Substitutions in a nanobody against a bacterial tautomerase-like protein

The target is a bacterial 4-oxalocrotonate tautomerase-like domain-containing protein: MPYINIRLGDALSNAQKDQLYQKTTLFMNTIMGKRREVTVVHIQESKSYQWATNGLTLTDEDPVGVFVDIKVTERTNTPEEKAEMISQTVKMLEDVVGTIQEACYVIIDDIPANSWGYNGKTQSARASSTL

The starting nanobody, numbered sequentially along its chain, is: EVQLVESGGGLVQPGGSLTLSCAASGFIFERNPMAWYRQAPGKKRELVAGIADNGLTIYMDSVKGRFTISRDNAKNSVYLQMNSLRAEDTAVYYCATVRKVGDFDKKVWGQGTLVTVSS

Predicted starting complex, target first:
Amino acid sequence: MPYINIRLGDALSNAQKDQLYQKTTLFMNTIMGKRREVTVVHIQESKSYQWATNGLTLTDEDPVGVFVDIKVTERTNTPEEKAEMISQTVKMLEDVVGTIQEACYVIIDDIPANSWGYNGKTQSARASSTL
Amino acid sequence: EVQLVESGGGLVQPGGSLTLSCAASGFIFERNPMAWYRQAPGKKRELVAGIADNGLTIYMDSVKGRFTISRDNAKNSVYLQMNSLRAEDTAVYYCATVRKVGDFDKKVWGQGTLVTVSS
């Protein structure tokens, strides 16, 4: 159900990536109430100089540029759950990656149930199923 | 039927310790993450700690270093060791998991166990 994309202006070790995959999945489960079996995490690494803050490209000496995009079905999470997820995502990134840019955006994008899905079915079709 | 039964709550003085237990049944426990939540009077229910099926743990900042979550898959149980308790830790503590119900995800709770930290 959720799709999470983590973009960073740094190269990560396999151990760091594994920690991000596992912790993101656990936070989505415990905070956002999403089962892990269909939680997808994708990490995109890039060069520091492909990122800019204040109009200035980052160097390898600067805090790491980070952007996180979280897709969930609309009306399945409360504002409080979203706020906690945003906060914990940044703390997780600091713990695993080290110093990150203060201008680190975490977006939780509420997708209408008829506009996305997994395994070839919309979330609205899944919501219509009798239990 | 999924059932989560918390126990081990009680009255304790500040600085004291308690161990909470949660007995789980009705699902494949060893394949599911577990969590502890708490709800103080007049407050929203909040996450305290989580543990993955492989033993990876997460903690909220308010309890990091004082609380330890653990699991025993042979006993279908999850535990919360609470040390250095403070008055602000007073709450009803809930064990929780996420289950698939048809094609939906649903958070499932126990009945809770009361922890009171008072001198």
């Amino acid at each position: 159900m959720p799709y999470i994309n983590i973009r960073l202006g740094d190269a990560l070790s396999n151990a760091q990536k594994d920690q991000l995959y596992q912790k993101t999945t656990l936070f989505m489960n415990t905070i956002m109430g999403k089962r892990r079996e269909v939680t997808v995490v994708h990490i995109q690494e890039s060069k520091s100089y492909q990122w800019a803050t204040n109009g200035l490209t980052l160097t390898d000496e600067d805090p790491v540029g980070v952007f996180v995009d979280i897709k969930v079905t609309e009306r399945t999470n409360t504002p409080e759950e979203k706020a906690e997820m945003i906060s914990q995502t940044v703390k997780m990134l600091e713990d695993v990656v080290g110093t990150i840019q203060e201008a680190c955006y975490v977006i939780i994008d509420d997708i209408p149930a008829n506009s996305w899905g997994y395994n070839g079915k919309t979330q609205s079709a899944r919501a219509s199923s009798t239990l | 039927e999924v059932q989560l039964v918390e126990s081990g709550g009680g009255l304790v003085q500040p600085g004291g310790s308690l161990t909470l237990s949660c007995a789980a049944s009705g699902f494949i426990f060893e394949r599911n993450p577990m969590a502890w939540y708490r709800q103080a009077p007049g407050k929203k229910r909040e996450l305290v700690a989580g543990i993955a099926d492989n033993g990876l743990t997460i903690y909220m900042d308010s309890v990091k270093g004082r609380f330890t979550i653990s699991r025993d898959n042979a006993k279908n149980s999850v535990y919360l060791q609470m040390n250095s308790l403070r008055a602000e830790d007073t709450a009803v503590y809930y064990c929780a998991t996420v289950r698939k119900v048809g094609d939906f995800d649903k958070k499932v709770w126990g009945q809770g166990t009361l922890v009171t930290v008072s001198s």

All structures and changes in binding described here come from prediction, not measurement.

The first variant, p.Leu56Arg, is far less likely to bind than the starting design, by the model. Leu56, in the binder's CDR2, rests against target Gln22 and Lys23, whereas the arginine variant cannot be placed reliably on the target. A positive charge beside Lys23 may be repelled. The starting design remains the current lead.

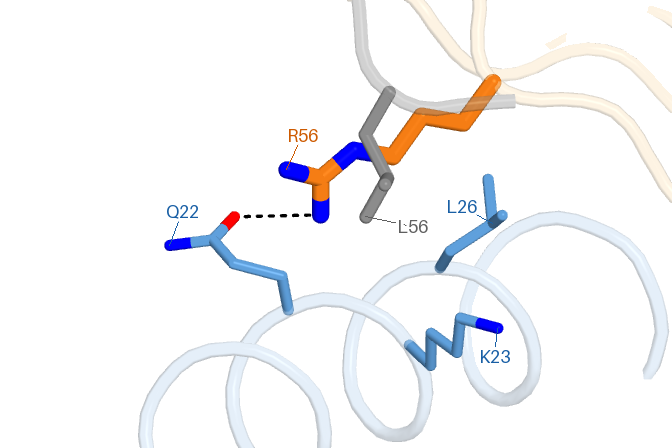
The p.Leu56Arg site, with the old side chain gray, the new one orange, and target Gln22, Lys23 and Leu26 blue. Each close-up shows one of several predicted models, with close polar atoms joined by dashes; the text follows the consensus of the predictions, so the two can differ.

With p.Ile58Met/p.Val98Thr, predicted binding is much weaker. In CDR2, Met58 keeps the isoleucine's contacts with target Leu26 and Phe27 and also reaches Thr30 and Ile31. In CDR3, Val98 lies against target Asn29, Gly33, Lys34 and Arg35, of which threonine retains only Arg35. That loss may outweigh the methionine's reach, although neither substitution is tested alone.

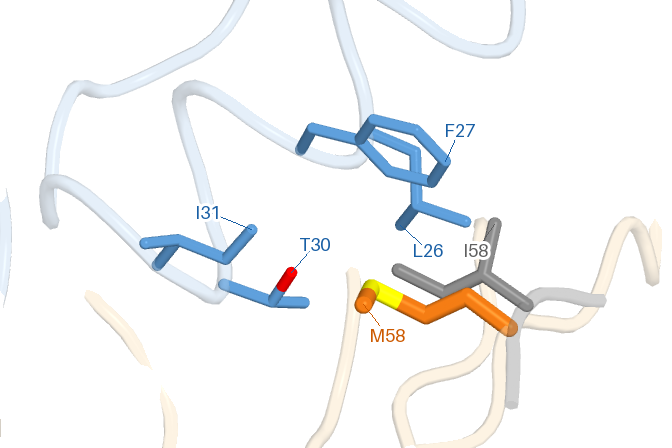
The p.Ile58Met substitution beside target Leu26, Phe27, Thr30 and Ile31.

The variant p.Asp53Pro/p.Asp103Gly outperforms the current lead in silico and replaces it. In CDR2, Pro53 packs against target Arg36, where the aspartate formed a salt bridge. In CDR3, Gly103 gives up packing and a salt bridge with target Arg126 and only grazes that region. The contacts do not readily explain the gain, which might reflect altered loop conformations.

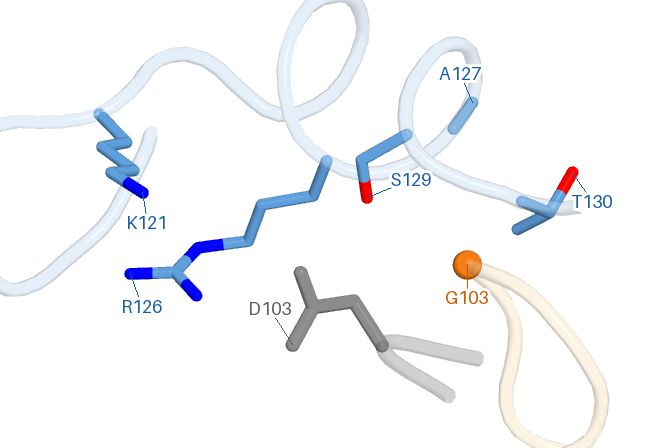
The p.Asp103Gly substitution near target Lys121, Arg126, Ala127, Ser129 and Thr130.

For p.Pro33Asp, in CDR1, the predicted effect is positive, and the substitution is carried forward. Proline packs against target Leu26, Asn29 and Arg36. Aspartate stays against Leu26 and Asn29 while adding a hydrogen bond to Asn29 and a salt bridge with Arg36, so its carboxylate appears to suit these polar neighbors. Elsewhere, binder Phe104 gains contact with target Thr76.

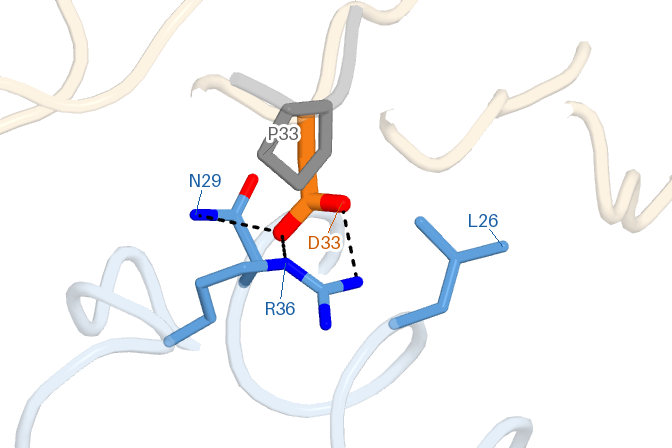
The p.Pro33Asp substitution with target Leu26, Asn29 and Arg36.

Next, p.Met34Thr/p.Val98Asn underperforms the current lead in silico. Binder position 34, in CDR1, has little contact with the target in either form. Asn98 hydrogen-bonds to target Asn29 and still meets Gly33, but leaves Lys34 and Arg35. Other CDR3 contacts also disappear, suggesting that the new hydrogen bonds do not compensate for the valine's packing.

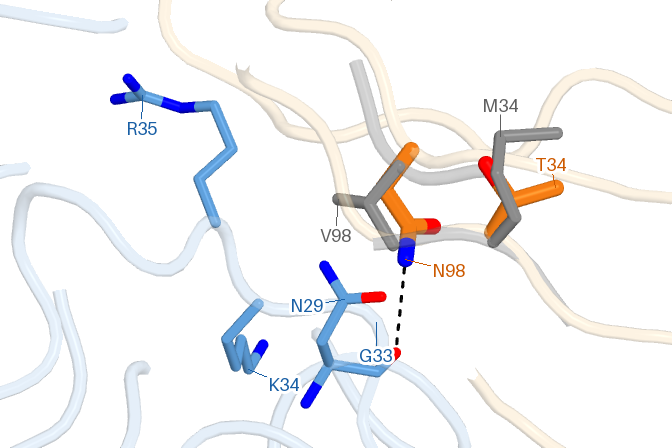
The p.Met34Thr/p.Val98Asn substitutions with target Asn29, Gly33, Lys34 and Arg35.

The predicted effect of p.Gly50Glu/p.Gly102Pro is strongly negative. Gly50 in CDR2 lightly brushes target Leu26 and Thr30, as Gly102 in CDR3 does target Ala127 and Thr130. The variant has no dependable bound arrangement, so the cause is uncertain: glutamate may crowd the target helix, or proline may distort the binder loop.

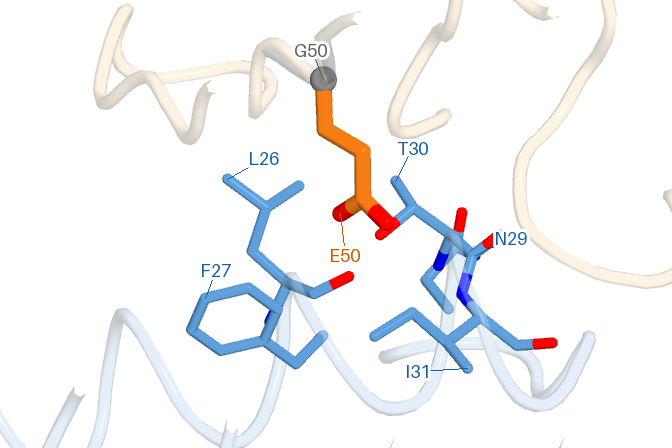
The p.Gly50Glu substitution, overlaid on the earlier design's pose, with target Leu26, Phe27, Asn29, Thr30 and Ile31.

By the model, p.Ala52Tyr/p.Lys100Asp/p.Lys107Ile is much less likely to bind. In the current lead, CDR2 Ala52 sits against target Leu26, and CDR3 Lys100 lies near the like charges of target Arg35 and Arg126. Binder Lys107 bonds to the backbone of target Ile31 and pairs with Glu81. No reliable complex emerges for the variant. Tyrosine may be too bulky, and an isoleucine side chain cannot make lysine's polar bonds.

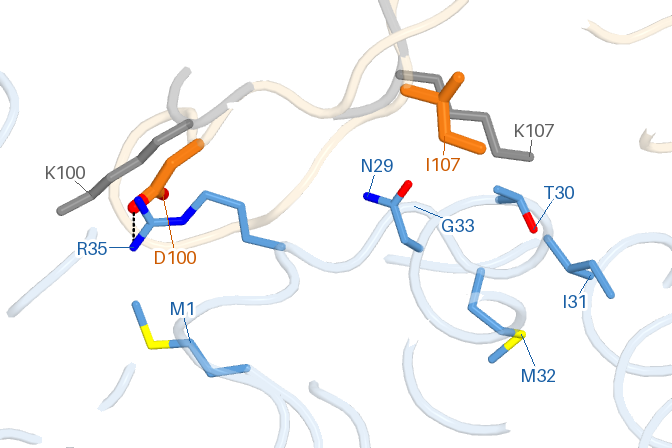
The p.Lys100Asp/p.Lys107Ile substitutions with target Met1, Asn29 to Gly33, and Arg35.

The variant p.Asp33Tyr/p.Leu56Ser/p.Lys100Glu underperforms in silico by a wide margin. Tyr33 packs against target Thr25, Leu26, Asn29 and Arg36 but forfeits the aspartate's hydrogen bond and salt bridge. The short Ser56 loses the packing against target Gln22 and Lys23. Glu100 turns a like-charge encounter with target Arg35 into a salt bridge, which apparently cannot offset these losses.

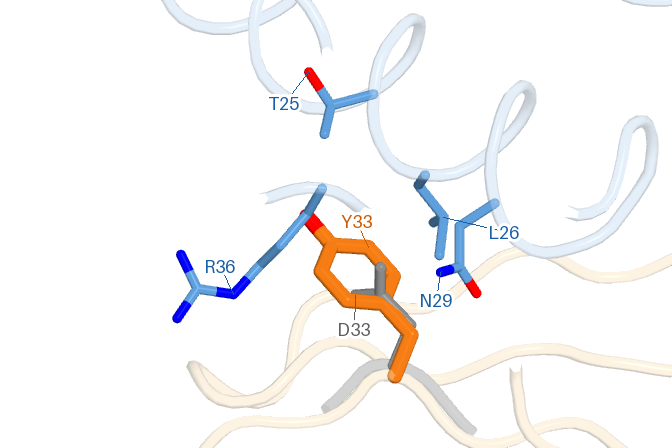
The p.Asp33Tyr substitution beside target Thr25, Leu26, Asn29 and Arg36.

With p.Leu56Phe, predicted binding is essentially unchanged, and the current lead stands. Phenylalanine preserves the leucine's contacts with target Gln22 and Lys23 and extends along the helix to Gln19. The site seems to accept a larger nonpolar group without rewarding the extra contact.

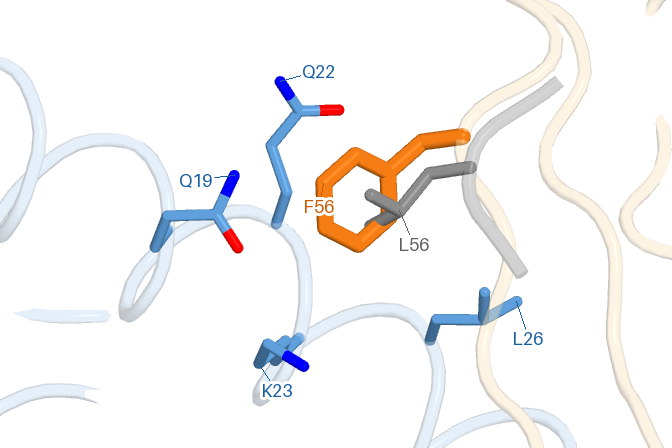
The p.Leu56Phe substitution with target Gln19, Gln22, Lys23 and Leu26.

For p.Ile51Met/p.Val98Gln, predicted binding is far weaker. CDR2 position 51 only skims target Leu26 before and after. Gln98 keeps target Gly33 but loses Asn29, Lys34 and Arg35, and binder Phe104, Asp105 and Lys107 shed contacts just as they do with Asn98. The pattern suggests that valine helps seat CDR3, although each replacement for it comes with another substitution.

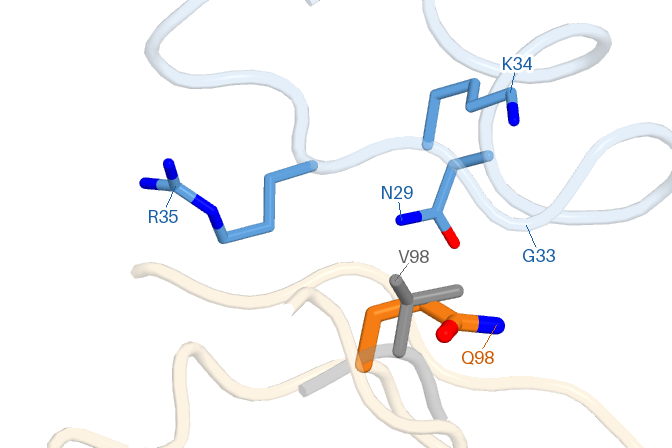
The p.Val98Gln substitution beside target Asn29, Gly33, Lys34 and Arg35.

The CDR2 variant p.Gly50Glu/p.Ile51Thr/p.Ala52Gly has a large negative predicted effect. The original residues all lie near target Leu26, with only Ala52 packing firmly, and the variant's position on the target is uncertain. Both variants carrying Glu50 behave this way, which hints that a long, charged side chain fits poorly there.

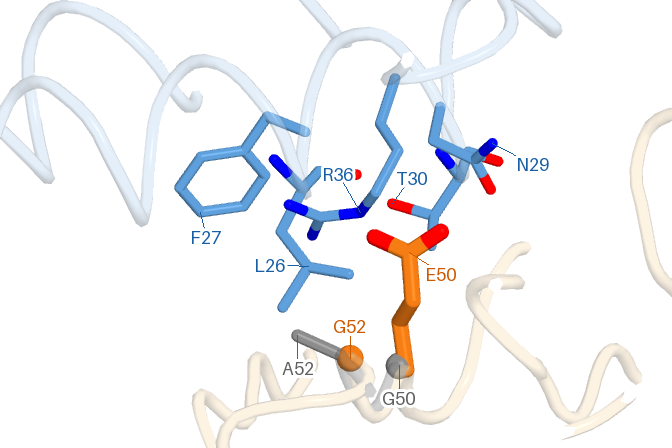
The p.Gly50Glu/p.Ala52Gly substitutions, overlaid on the earlier design's pose, with target Leu26, Phe27, Asn29, Thr30 and Arg36.

The variant p.Lys107Arg is about as likely to bind as the current lead, by the model, and is not adopted. Arginine loses the lysine's salt bridge with target Glu81 and its packing against Gly33, but extends the backbone hydrogen bonding from Ile31 to Asn29 and Thr30. These gains and losses plausibly cancel.

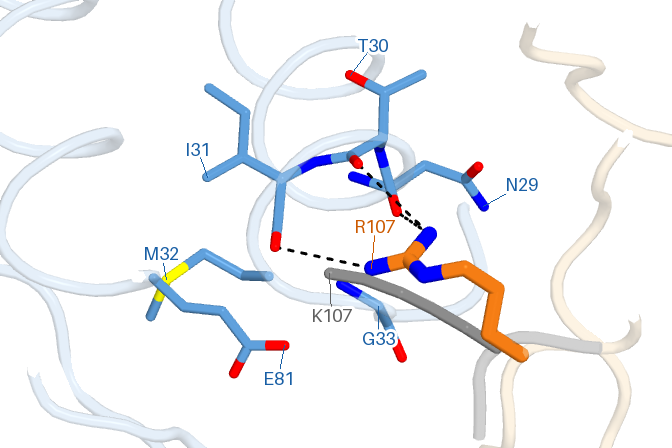
The p.Lys107Arg substitution with target Asn29 to Gly33 and Glu81.

With p.Leu56Phe/p.Lys100Leu/p.Lys107Arg, predicted binding is stronger, and this variant becomes the current lead. Phe56 again reaches target Gln19, and Arg107 bonds to the backbone of target Asn29 and Thr30. Leu100 keeps the packing against target Arg35 while removing a positive charge near Arg35 and Arg126. Since the other substitutions are each neutral alone, relief of repulsion is a reasonable explanation, but Leu100 is not tested separately and the gain may require the combination.

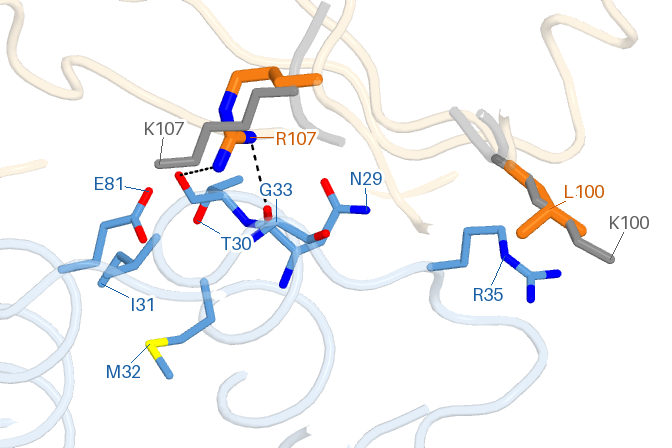
The p.Lys100Leu/p.Lys107Arg substitutions with target Asn29 to Gly33, Arg35 and Glu81.

The predicted effect of p.Ile51Val/p.Asn54Asp/p.Gly102Thr is roughly neutral, leaving the current lead in place. Binder positions 51 and 102 stay at the fringe of the interface, near target Leu26 and Ala127 respectively. In CDR2, Asp54 loses the asparagine's hydrogen bond to target Gln22, which seems dispensable in this setting.

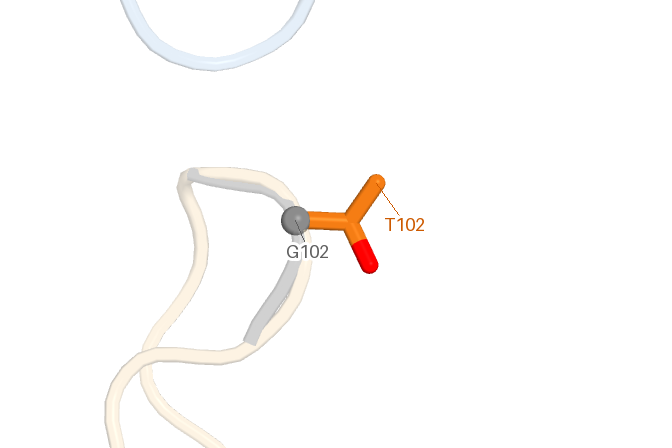
The p.Gly102Thr substitution, with no target residue near enough to be drawn.

The variant p.Ile58Leu/p.Gly102Glu performs on a par with the current lead in silico and is not retained. Leu58 keeps target Leu26 and Phe27 but loses Thr30, while Glu102, like the glycine, hardly meets the target. A similar hydrophobic residue appears sufficient at position 58.

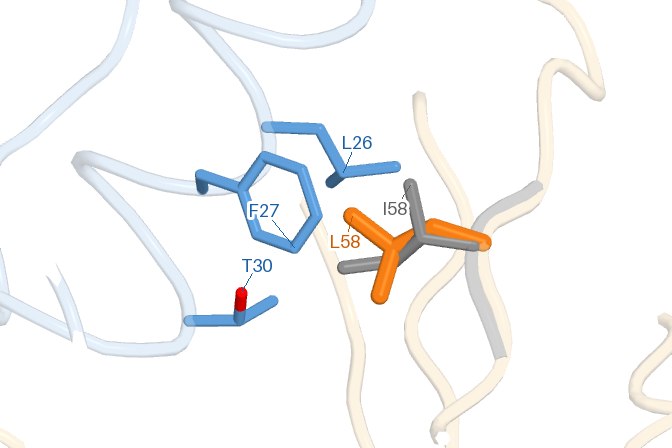
The p.Ile58Leu substitution beside target Leu26, Phe27 and Thr30.

The best design overall carries p.Pro33Asp/p.Asp53Pro/p.Leu56Phe/p.Lys100Leu/p.Asp103Gly/p.Lys107Arg. Its interface is modelled with confidence, and its predicted binding is much stronger than that of the starting nanobody.

Its sequence is: EVQLVESGGGLVQPGGSLTLSCAASGFIFERNDMAWYRQAPGKKRELVAGIAPNGFTIYMDSVKGRFTISRDNAKNSVYLQMNSLRAEDTAVYYCATVRLVGGFDKRVWGQGTLVTVSS

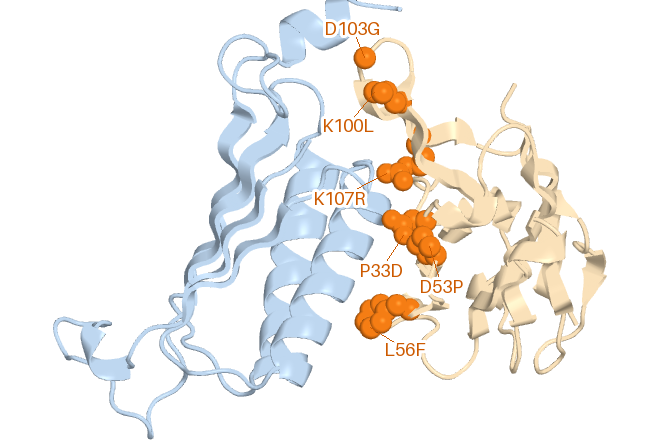
The final complex, with the target pale blue, the binder pale orange, and side chains that differ from the start as orange spheres.

The predictions favor a binder that covers the target helix from Gln19 to Met32 and the following loop through Arg36. Along the helix, they favor nonpolar binder side chains: leucine or phenylalanine at 56 and isoleucine or leucine at 58, with Gly50 and Ala52 probably best left small. The clearest single gain is binder Asp33, which complements target Asn29 and Arg36.

At the target loop, the favored binder packs with Val98 and Pro53, and meets target Arg35 with an uncharged Leu100 and a salt bridge from Asp105. Lysine or arginine at binder position 107 supplies hydrogen bonds to the target backbone, as does framework Tyr37. Farther out, binder Gly103 and Phe104 meet target Gln123, and binder Lys44 and Asp61 pair with target Glu80 and Lys91.

The predictions disfavor arginine at binder position 56 and, on the less direct evidence of combined substitutions, polar replacements for Val98, glutamate at 50 and tyrosine at 33 or 52. An added contact or salt bridge does not guarantee better predicted binding, particularly when existing packing is lost alongside it.